The target is the Ger(x)C family spore germination C-terminal domain-containing protein from Bacillaceae.

Target sequence: MEGLVLFNDRKLAGTLSREESTLFLFLNNKRGKYARFTKNINDNKSKMTNFISLNVDNMRRKLDVSVNNDGDVSVNLNLRLDLAGEEFPIGNVPKKLNQLNEELSKSFTSEAGEVIHKLQVANCDAFGIGRRLIAFHHGSWLKKDKASYFKNVKFKSKVEVEIVRYGIVK

Starting minibinder sequence: HDDDDDELDFELSEELYEKLEDFYAENFDDDDDTEVENEKGRRLAREIVEAIQEKFGLDIDLSDYDLRLRLYEGGGKLNAIVSLR

Predicted structure:
């Protein structure tokens, strides 16, 4: 996956980079072939910057749409990623693994928010929120401005990651 | 011409957009959760990327990519997402 090009009607409305597009697929409950992330880990206070490669072993997504009494639409989007690390440059990885999982979870959660924001700016309802409103909240859907409802959705997104396997290189 | 709107970037021609509408109406169920995986969809994705390349003077060898097209209705209009893989 090298990227996505987003259209709204006839107009180019936005693009997602390689990593943004990969994360978008998981947020949209799709699994890309050979999905992989590269992350910068700079947690040992050294002068060296380290990168790790992480492959997705397993993913689970939960997307819940709710509408309050005022018609405000909220979406809770929770993503769980089980990752496999490749060629870790850090020694003694098990002692730092829980901290790394927490740091990666925060990083992925922040990036998910940025992807969702880009979709909202582009007015690109790629998650199918409108279709869920039609199916499960039809009365509220009838009152929505169909040209702008997606921009007004309040997303709460969270990505939880766990490194479940890893290899260490010398 | 005095056209200096580089920040707008790109708009699909009416002809290409009509092709997308026809494709959507003829052979495409409204399944926003899946990419279109047929030959016509791939050709349309290629036409879109070729038009973008022409507008911006890009010279990307599209034979190196698997291009995919996803169409969905949103905001009362037909919208496209093109994947470059």
């Amino acid at each position: 996956m090298e990227g996505l090009v987003l259209f709204n009607d006839r107009k180019l409305a936005g693009t997602l980079s390689r990593e943004e597009s990969t994360l978008f697929l998981f947020l949209n409950n799709k699994r890309g072939k050979y999905a992989r992330f590269t992350k910068n880990i700079n947690d040992n206070k050294s002068k060296m910057t380290n990168f790790i490669s992480l492959n997705v072993d397993n993913m689970r997504r939960k997307l819940d749409v709710s509408v309050n009494n005022d018609g405000d639409v909220s979406v809770n989007l929770n993503l769980r990623l089980d990752l496999a690390g490749e060629e870790f440059p850090i020694g003694n990885v098990p002692k730092k693994l829980n901290q790394l999982n927490e740091e990666l979870s925060k990083s992925f959660t922040s990036e998910a928010g940025e992807v969702i924001h880009k979709l909202q700016v582009a007015n690109c309802d790629a998650f199918g929120i409108g279709r869920r409103l039609i199916a499960f909240h039809h009365g509220s859907w009838l009152k929505k401005d169909k040209a702008s409802y997606f921009k007004n959705v309040k997303f709460k997104s969270k990505v939880e990651v766990e490194i479940v396997r890893y290899g260490i290189v010398k | 011409h005095d056209d200096d709107d580089d920040e707008l970037d790109f708009e699909l021609s009416e002809e290409l957009y009509e092709k997308l509408e026809d494709f959507y109406a003829e052979n495409f169920d409204d399944d926003d959760d899946t990419e279109v995986e047929n030959e016509k969809g791939r050709r349309l994705a290629r036409e879109i990327v070729e038009a973008i390349q022409e507008k911006f003077g890009l010279d990307i060898d599209l034979s190196d990519y698997d291009l995919r097209l996803r169409l969905y209705e949103g905001g009362g209009k037909l919208n496209a997402i093109v994947s470059l893989r």

The structures and binding effects described here are a prediction model's estimates, presumably reasonable, and none has been measured.

## Mutant 1

The triple swap p.Asp2Asn/p.Leu12Ile/p.Ile81Val is predicted to diminish binding sharply. In the starting design, which is the baseline, binder Leu12 rests against target Phe7 and Arg10, and Ile81, on the binder's second strand, lies against target Leu4, Leu6 and Cys124. Asp2 has no lasting contact. Valine may underfill the hydrophobic site at 81, but the model cannot place the mutant reliably, and no single swap can be blamed.

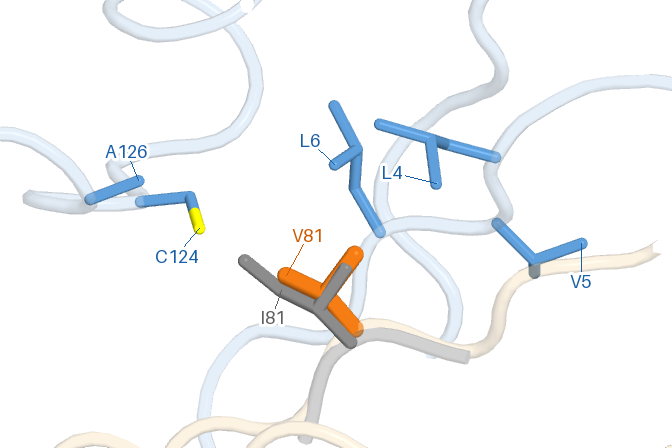
The p.Ile81Val site with target Leu4, Leu6 and Cys124, showing the old side chain in gray, the new one in orange and the target in blue. Throughout, dashed lines are the polar contacts of just the one model drawn; a bond that most other predictions lack is treated as absent in the text.

## Mutant 2

With p.Asp9Tyr/p.Ile48Val, the binder is far less likely to bind, by the model. Its loop residue Asp9 has no steady partner, whereas Ile48, in its second helix, presses on target Phe7. Removing a methyl group could loosen the packing around that ring, although the mutant's position is too uncertain to tell.

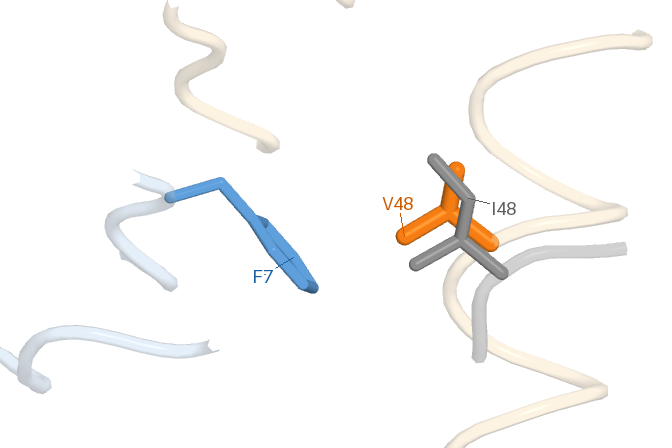
The p.Ile48Val site beside target Phe7.

## Mutant 3

For p.Gly75Trp/p.Ser83Trp, the predicted effect is negative. Binder Gly75 sits in a loop and shares a backbone hydrogen bond with target Lys146, while Ser83 only grazes target Met1, Gly3 and Leu4. Either bulky indole might crowd the interface, but no dependable arrangement of the complex emerges to test this.

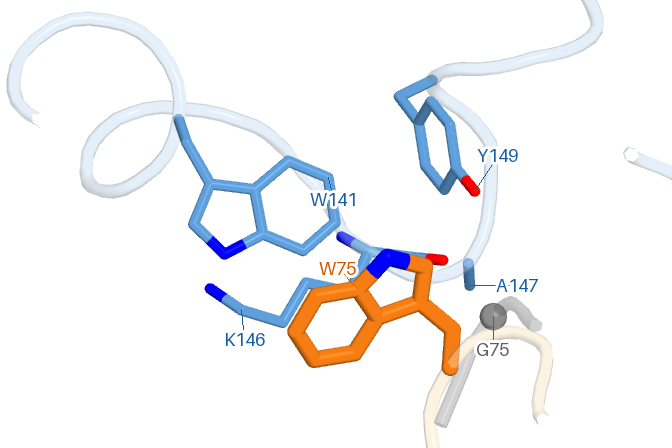
The p.Gly75Trp site, overlaid on the baseline's pose, with target Trp141, Lys146, Ala147 and Tyr149.

## Mutant 4

The pair p.Ser83Leu/p.Arg85Gln is predicted to improve binding and becomes the baseline. Binder Leu83 settles against target Leu4 and Leu25, which serine scarcely reached. At the binder's C-terminus, Gln85 gives up arginine's contact with target Met1 and only brushes its neighbors. Binder Asp33 also gains a salt bridge to target Lys30. Leucine plausibly fills a hydrophobic space without tryptophan's bulk, though its contribution is not isolated.

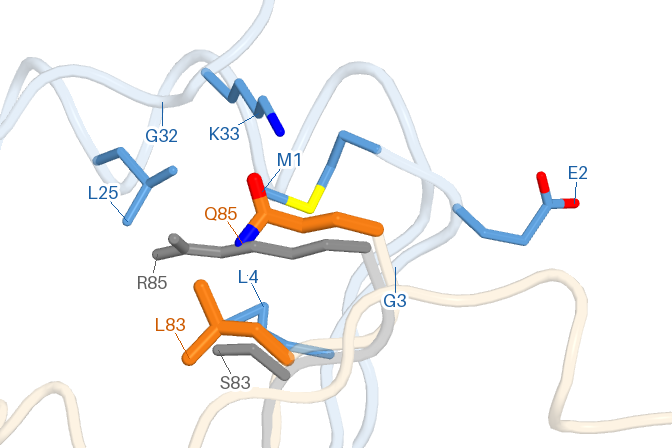
The p.Ser83Leu/p.Arg85Gln sites with target Met1, Leu4, Leu25 and Lys33.

## Mutant 5

The mutant p.Glu11Gln/p.Leu78Tyr/p.Ala80Gly is a much poorer predicted binder. Binder Gln11 still meets target Lys11, and Tyr78 adds a backbone hydrogen bond to target Asp9. Gly80 keeps its backbone bond to target Phe7 but no longer packs against it, and binder Asn79 loses its bond to the target's Asp9 backbone. Glycine's missing side chain and poor strand propensity make it a likely, though unproven, cause.

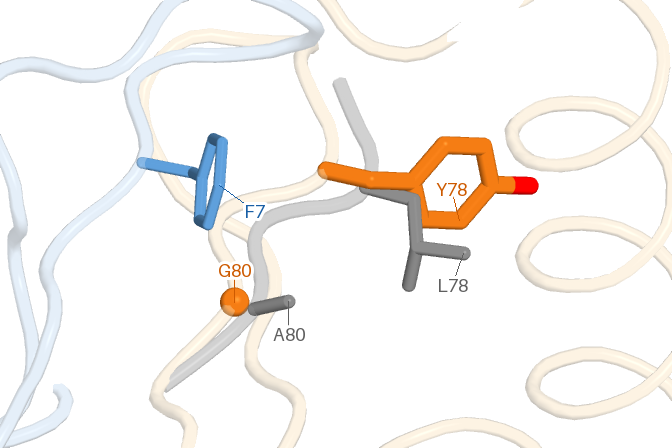
The p.Ala80Gly and p.Leu78Tyr sites with target Phe7.

## Mutant 6

On its own, p.Gly74Ala is predicted to boost binding, and it is carried forward. At this position in the binder's first strand, glycine skims target Tyr149, and alanine skims both Tyr149 and Asp125. Binder Ile81 and Leu83 meanwhile lose contact with target Cys124 and Leu4, respectively. The contacts do not explain the gain, which may come from a less flexible backbone.

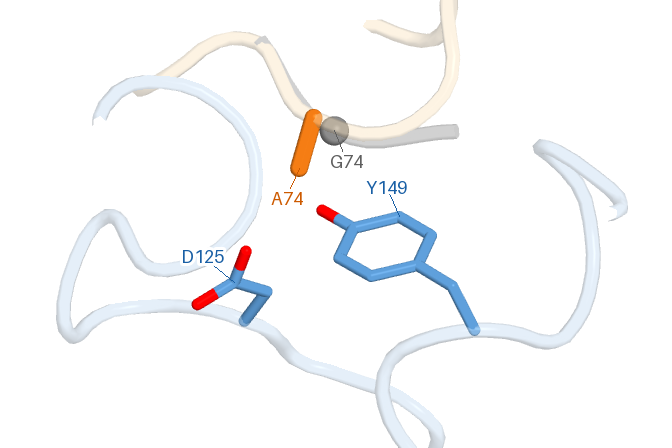
The p.Gly74Ala site with target Asp125 and Tyr149.

## Mutant 7

Predicted binding is essentially unchanged by p.Leu12Ile/p.Glu14Pro, so the baseline stands. Binder Ile12 reproduces leucine's packing on target Phe7 and Arg10 and its backbone bonds to Arg10. In the binder's first helix, Pro14 replaces a salt bridge to Arg10 with simple packing. That charge pair appears dispensable, and the tolerance of Ile12 points to the other swaps in mutant 1.

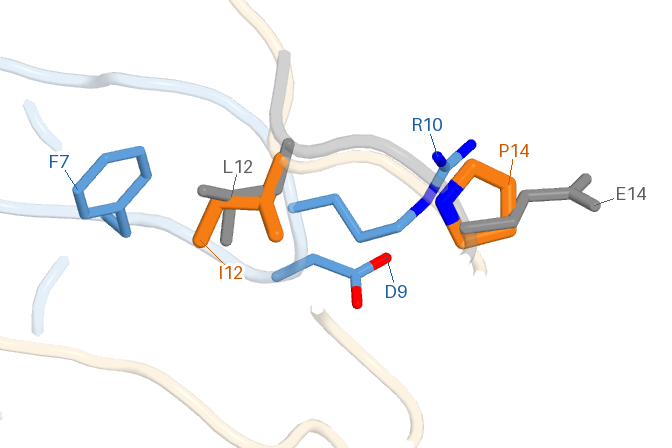
The p.Leu12Ile/p.Glu14Pro sites with target Phe7, Asp9 and Arg10.

## Mutant 8

The swaps p.Asp33Glu/p.Leu84Ile have a neutral predicted effect and are not retained. Either acid at binder loop position 33 makes only marginal contact with target Lys30. Binder Ile84 preserves the backbone bond to target Gly3 and adds packing on Met1, with no evident benefit.

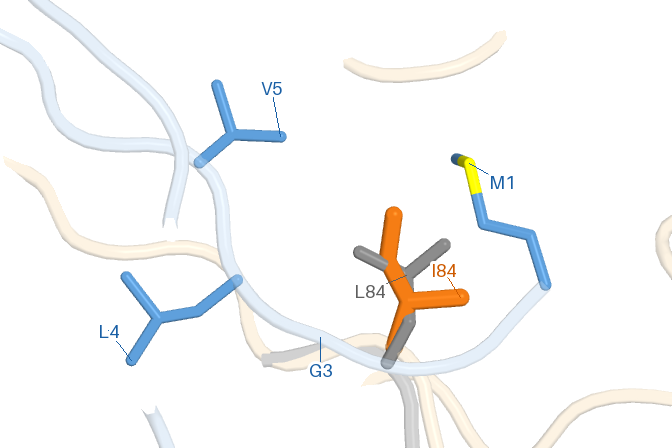
The p.Leu84Ile site with target Met1, Gly3, Leu4 and Val5.

## Mutant 9

By the model, p.Lys77Ile/p.Ala80Ile is about as likely to bind as the baseline, which stays. On the binder's second strand, Ile77 leans on target Asp9 as lysine did, and Ile80 retains both the backbone bond and the packing with target Phe7. Position 80 thus seems to have room for more than a methyl group.

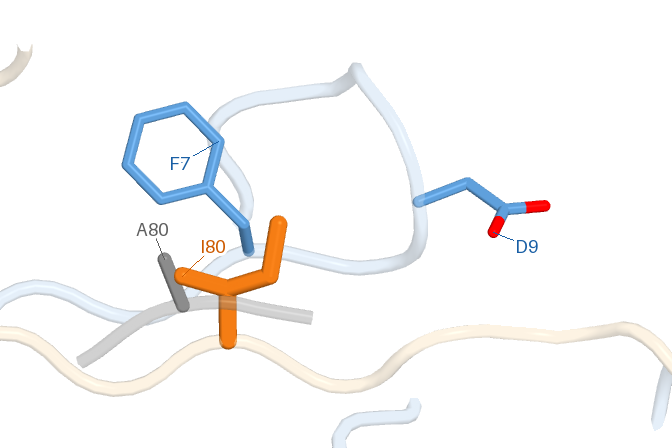
The p.Ala80Ile site with target Phe7 and Asp9.

## Mutant 10

Combining p.Leu8Gly/p.Glu11Leu/p.Leu84Val leaves predicted binding much as it was, and none is kept. In the binder's N-terminal loop, Gly8 loses leucine's contact with target Leu12, while Leu11 touches target Arg10 as well as Lys11. Binder Val84, like isoleucine, holds the backbone bond to target Gly3 and reaches Met1. These changes may be individually minor or may offset one another.

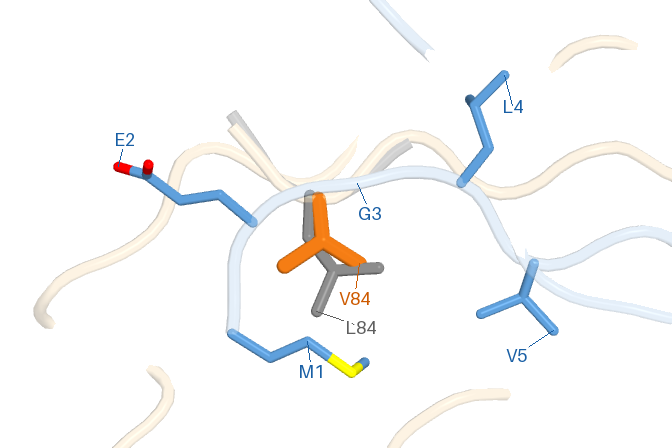
The p.Leu84Val site with target Met1 through Val5.

## Mutant 11

The single swap p.Glu7Ile makes no appreciable difference to predicted binding and is set aside. Neither side chain at this binder loop position engages the target steadily, so the added hydrophobic surface presumably has nothing to bury against.

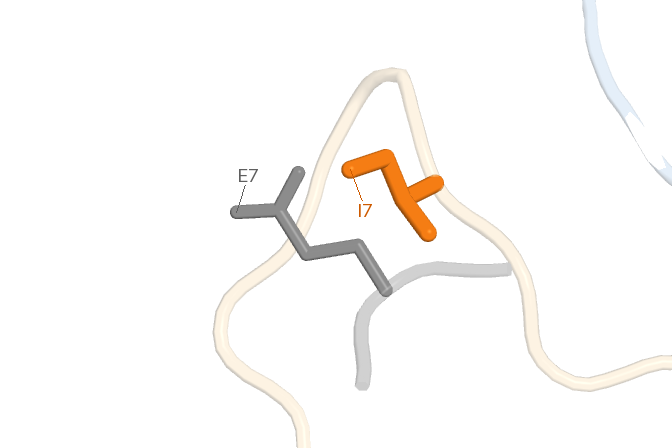
The p.Glu7Ile site, with no target residue near enough to be drawn.

## Mutant 12

Introducing p.Ile52Trp/p.Asn79Ile is predicted to impair binding severely. In the binder's second helix, Ile52 lies on target Phe7, whereas tryptophan meets target Val5 and Leu12 instead. Binder Ile79 packs against target Asn8 and Cys124 but cannot make asparagine's hydrogen bond to the Asp9 backbone. Binder Ala80 and Leu83 also lose their packing on target Phe7 and Leu25. Disturbed packing around Phe7, the loss of a polar side chain, or both could be responsible.

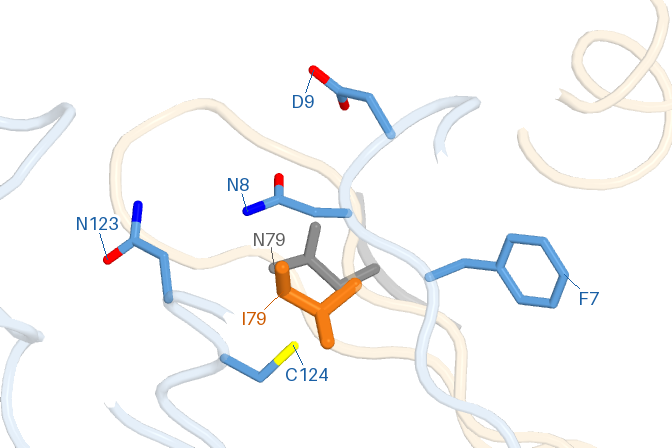
The p.Asn79Ile site with target Asn8, Asp9 and Cys124.

## Mutant 13

The mutant p.Lys77Glu/p.Ile81His is a poorer predicted binder. Glutamate at binder position 77 puts a negative charge next to target Asp9, which neither lysine nor isoleucine does. Binder His81 keeps isoleucine's contacts with target Leu4, Leu6 and Phe24, but brings a polar ring among these nonpolar side chains. Either mismatch may account for the decline.

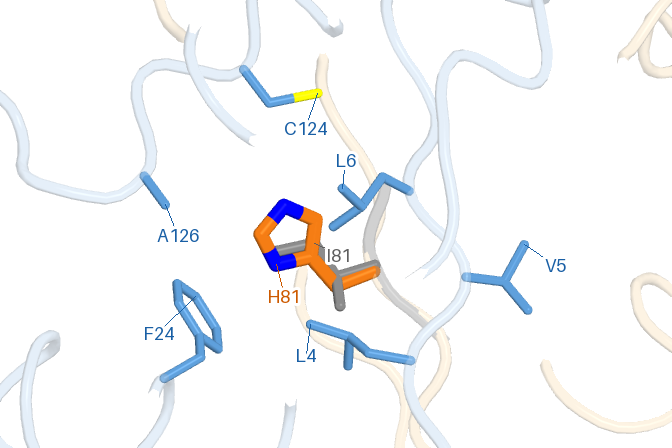
The p.Ile81His site with target Leu4, Leu6 and Phe24.

## Mutant 14

For p.Glu21Arg/p.Asn79Asp/p.Ala80Phe, the predicted effect is positive, and the mutant becomes the baseline. Glu21, in the binder's first helix, has no steady partner, but arginine forms a salt bridge with target Asp9. Binder Asp79 keeps the hydrogen bond to the target's Asp9 backbone, adds another to the Asp125 backbone and touches Cys124. Binder Phe80 maintains both kinds of contact with target Phe7, now with an aromatic ring. Complementary charge, hydrogen bonding and packing could each contribute, and their shares cannot be separated.

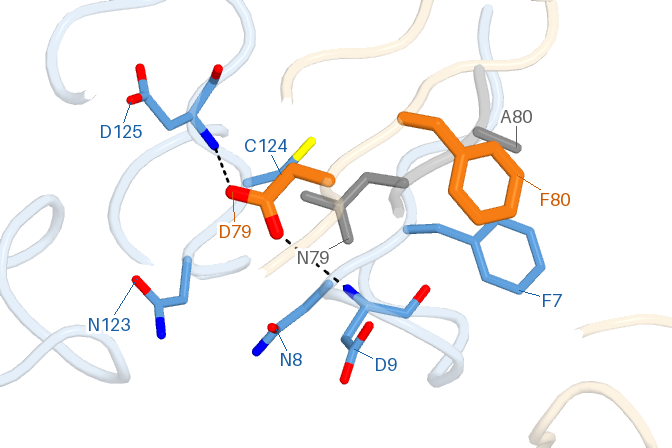
The p.Asn79Asp/p.Ala80Phe sites with target Phe7, Asp9, Cys124 and Asp125.

## Mutant 15

With p.Glu11Asp/p.Lys77Ile, predicted binding holds roughly level, and the baseline is kept. The shorter binder Asp11 largely withdraws from target Arg10 and Lys11. Binder Ile77 forfeits lysine's hydrogen bonds to target Asn8 and the Asn123 backbone, along with its packing on Ala147. Binder Asp79 switches a hydrogen bond from the target's Asp9 backbone to Asn8. The lost contacts seem to matter little, consistent with mutant 9.

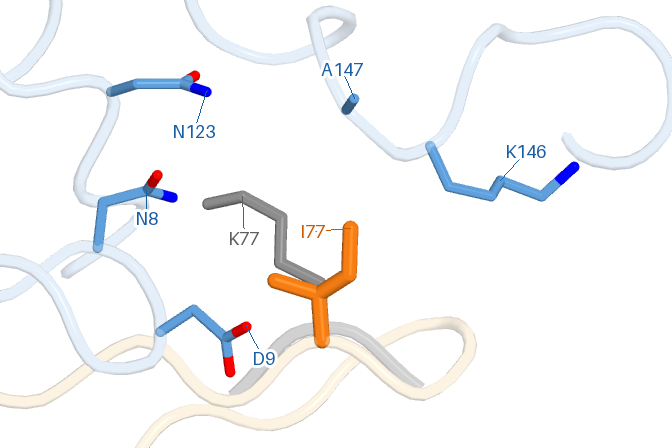
The p.Lys77Ile site with target Asn8, Asn123, Lys146 and Ala147.

## What the predictions favor

The best design is mutant 14, which carries p.Glu21Arg/p.Gly74Ala/p.Asn79Asp/p.Ala80Phe/p.Ser83Leu/p.Arg85Gln. It is a far better predicted binder than the starting design, and its interface is modelled with confidence.

Its sequence is: HDDDDDELDFELSEELYEKLRDFYAENFDDDDDTEVENEKGRRLAREIVEAIQEKFGLDIDLSDYDLRLRLYEAGGKLDFIVLLQ

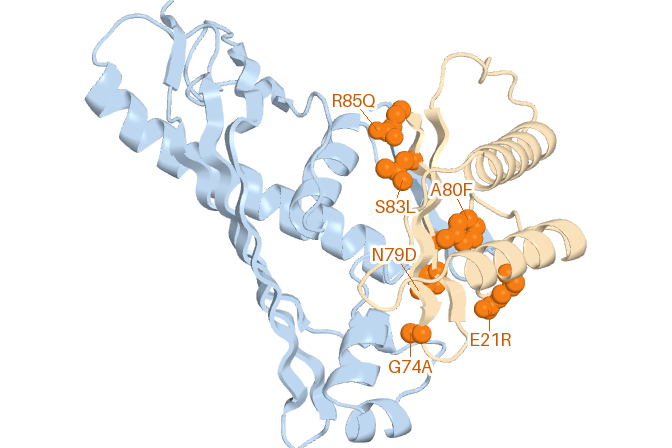
The whole final complex, with the target in pale blue, the binder in pale orange and the side chains that differ from the start as orange spheres.

The predictions favor a binder that pairs backbones with the target's N-terminal segment, through positions 78, 80, 82 and 84 on its second strand and 10 and 12 in its loop. Target Phe7 is best surrounded by nonpolar side chains, here binder Phe10, Leu12, Ile48, Ile52 and Phe80. Isoleucine suits binder position 81, against target Leu4, Leu6 and Phe24, and leucine suits 83, against Leu4 and Leu25. Around target Asp9, the favored combination is arginine at binder position 21 and a short hydrogen-bond acceptor at 79. Alanine is preferred to glycine at 74, the only gain traced to one swap.

Binder positions 7, 11, 14 and 84 appear permissive, and 77 accepts lysine or isoleucine. The changes to avoid, each seen only alongside other swaps, are chiefly smaller side chains at 48, 80 or 81, tryptophan at 52, 75 or 83, isoleucine at 79, histidine at 81, and an acid at 77 facing target Asp9.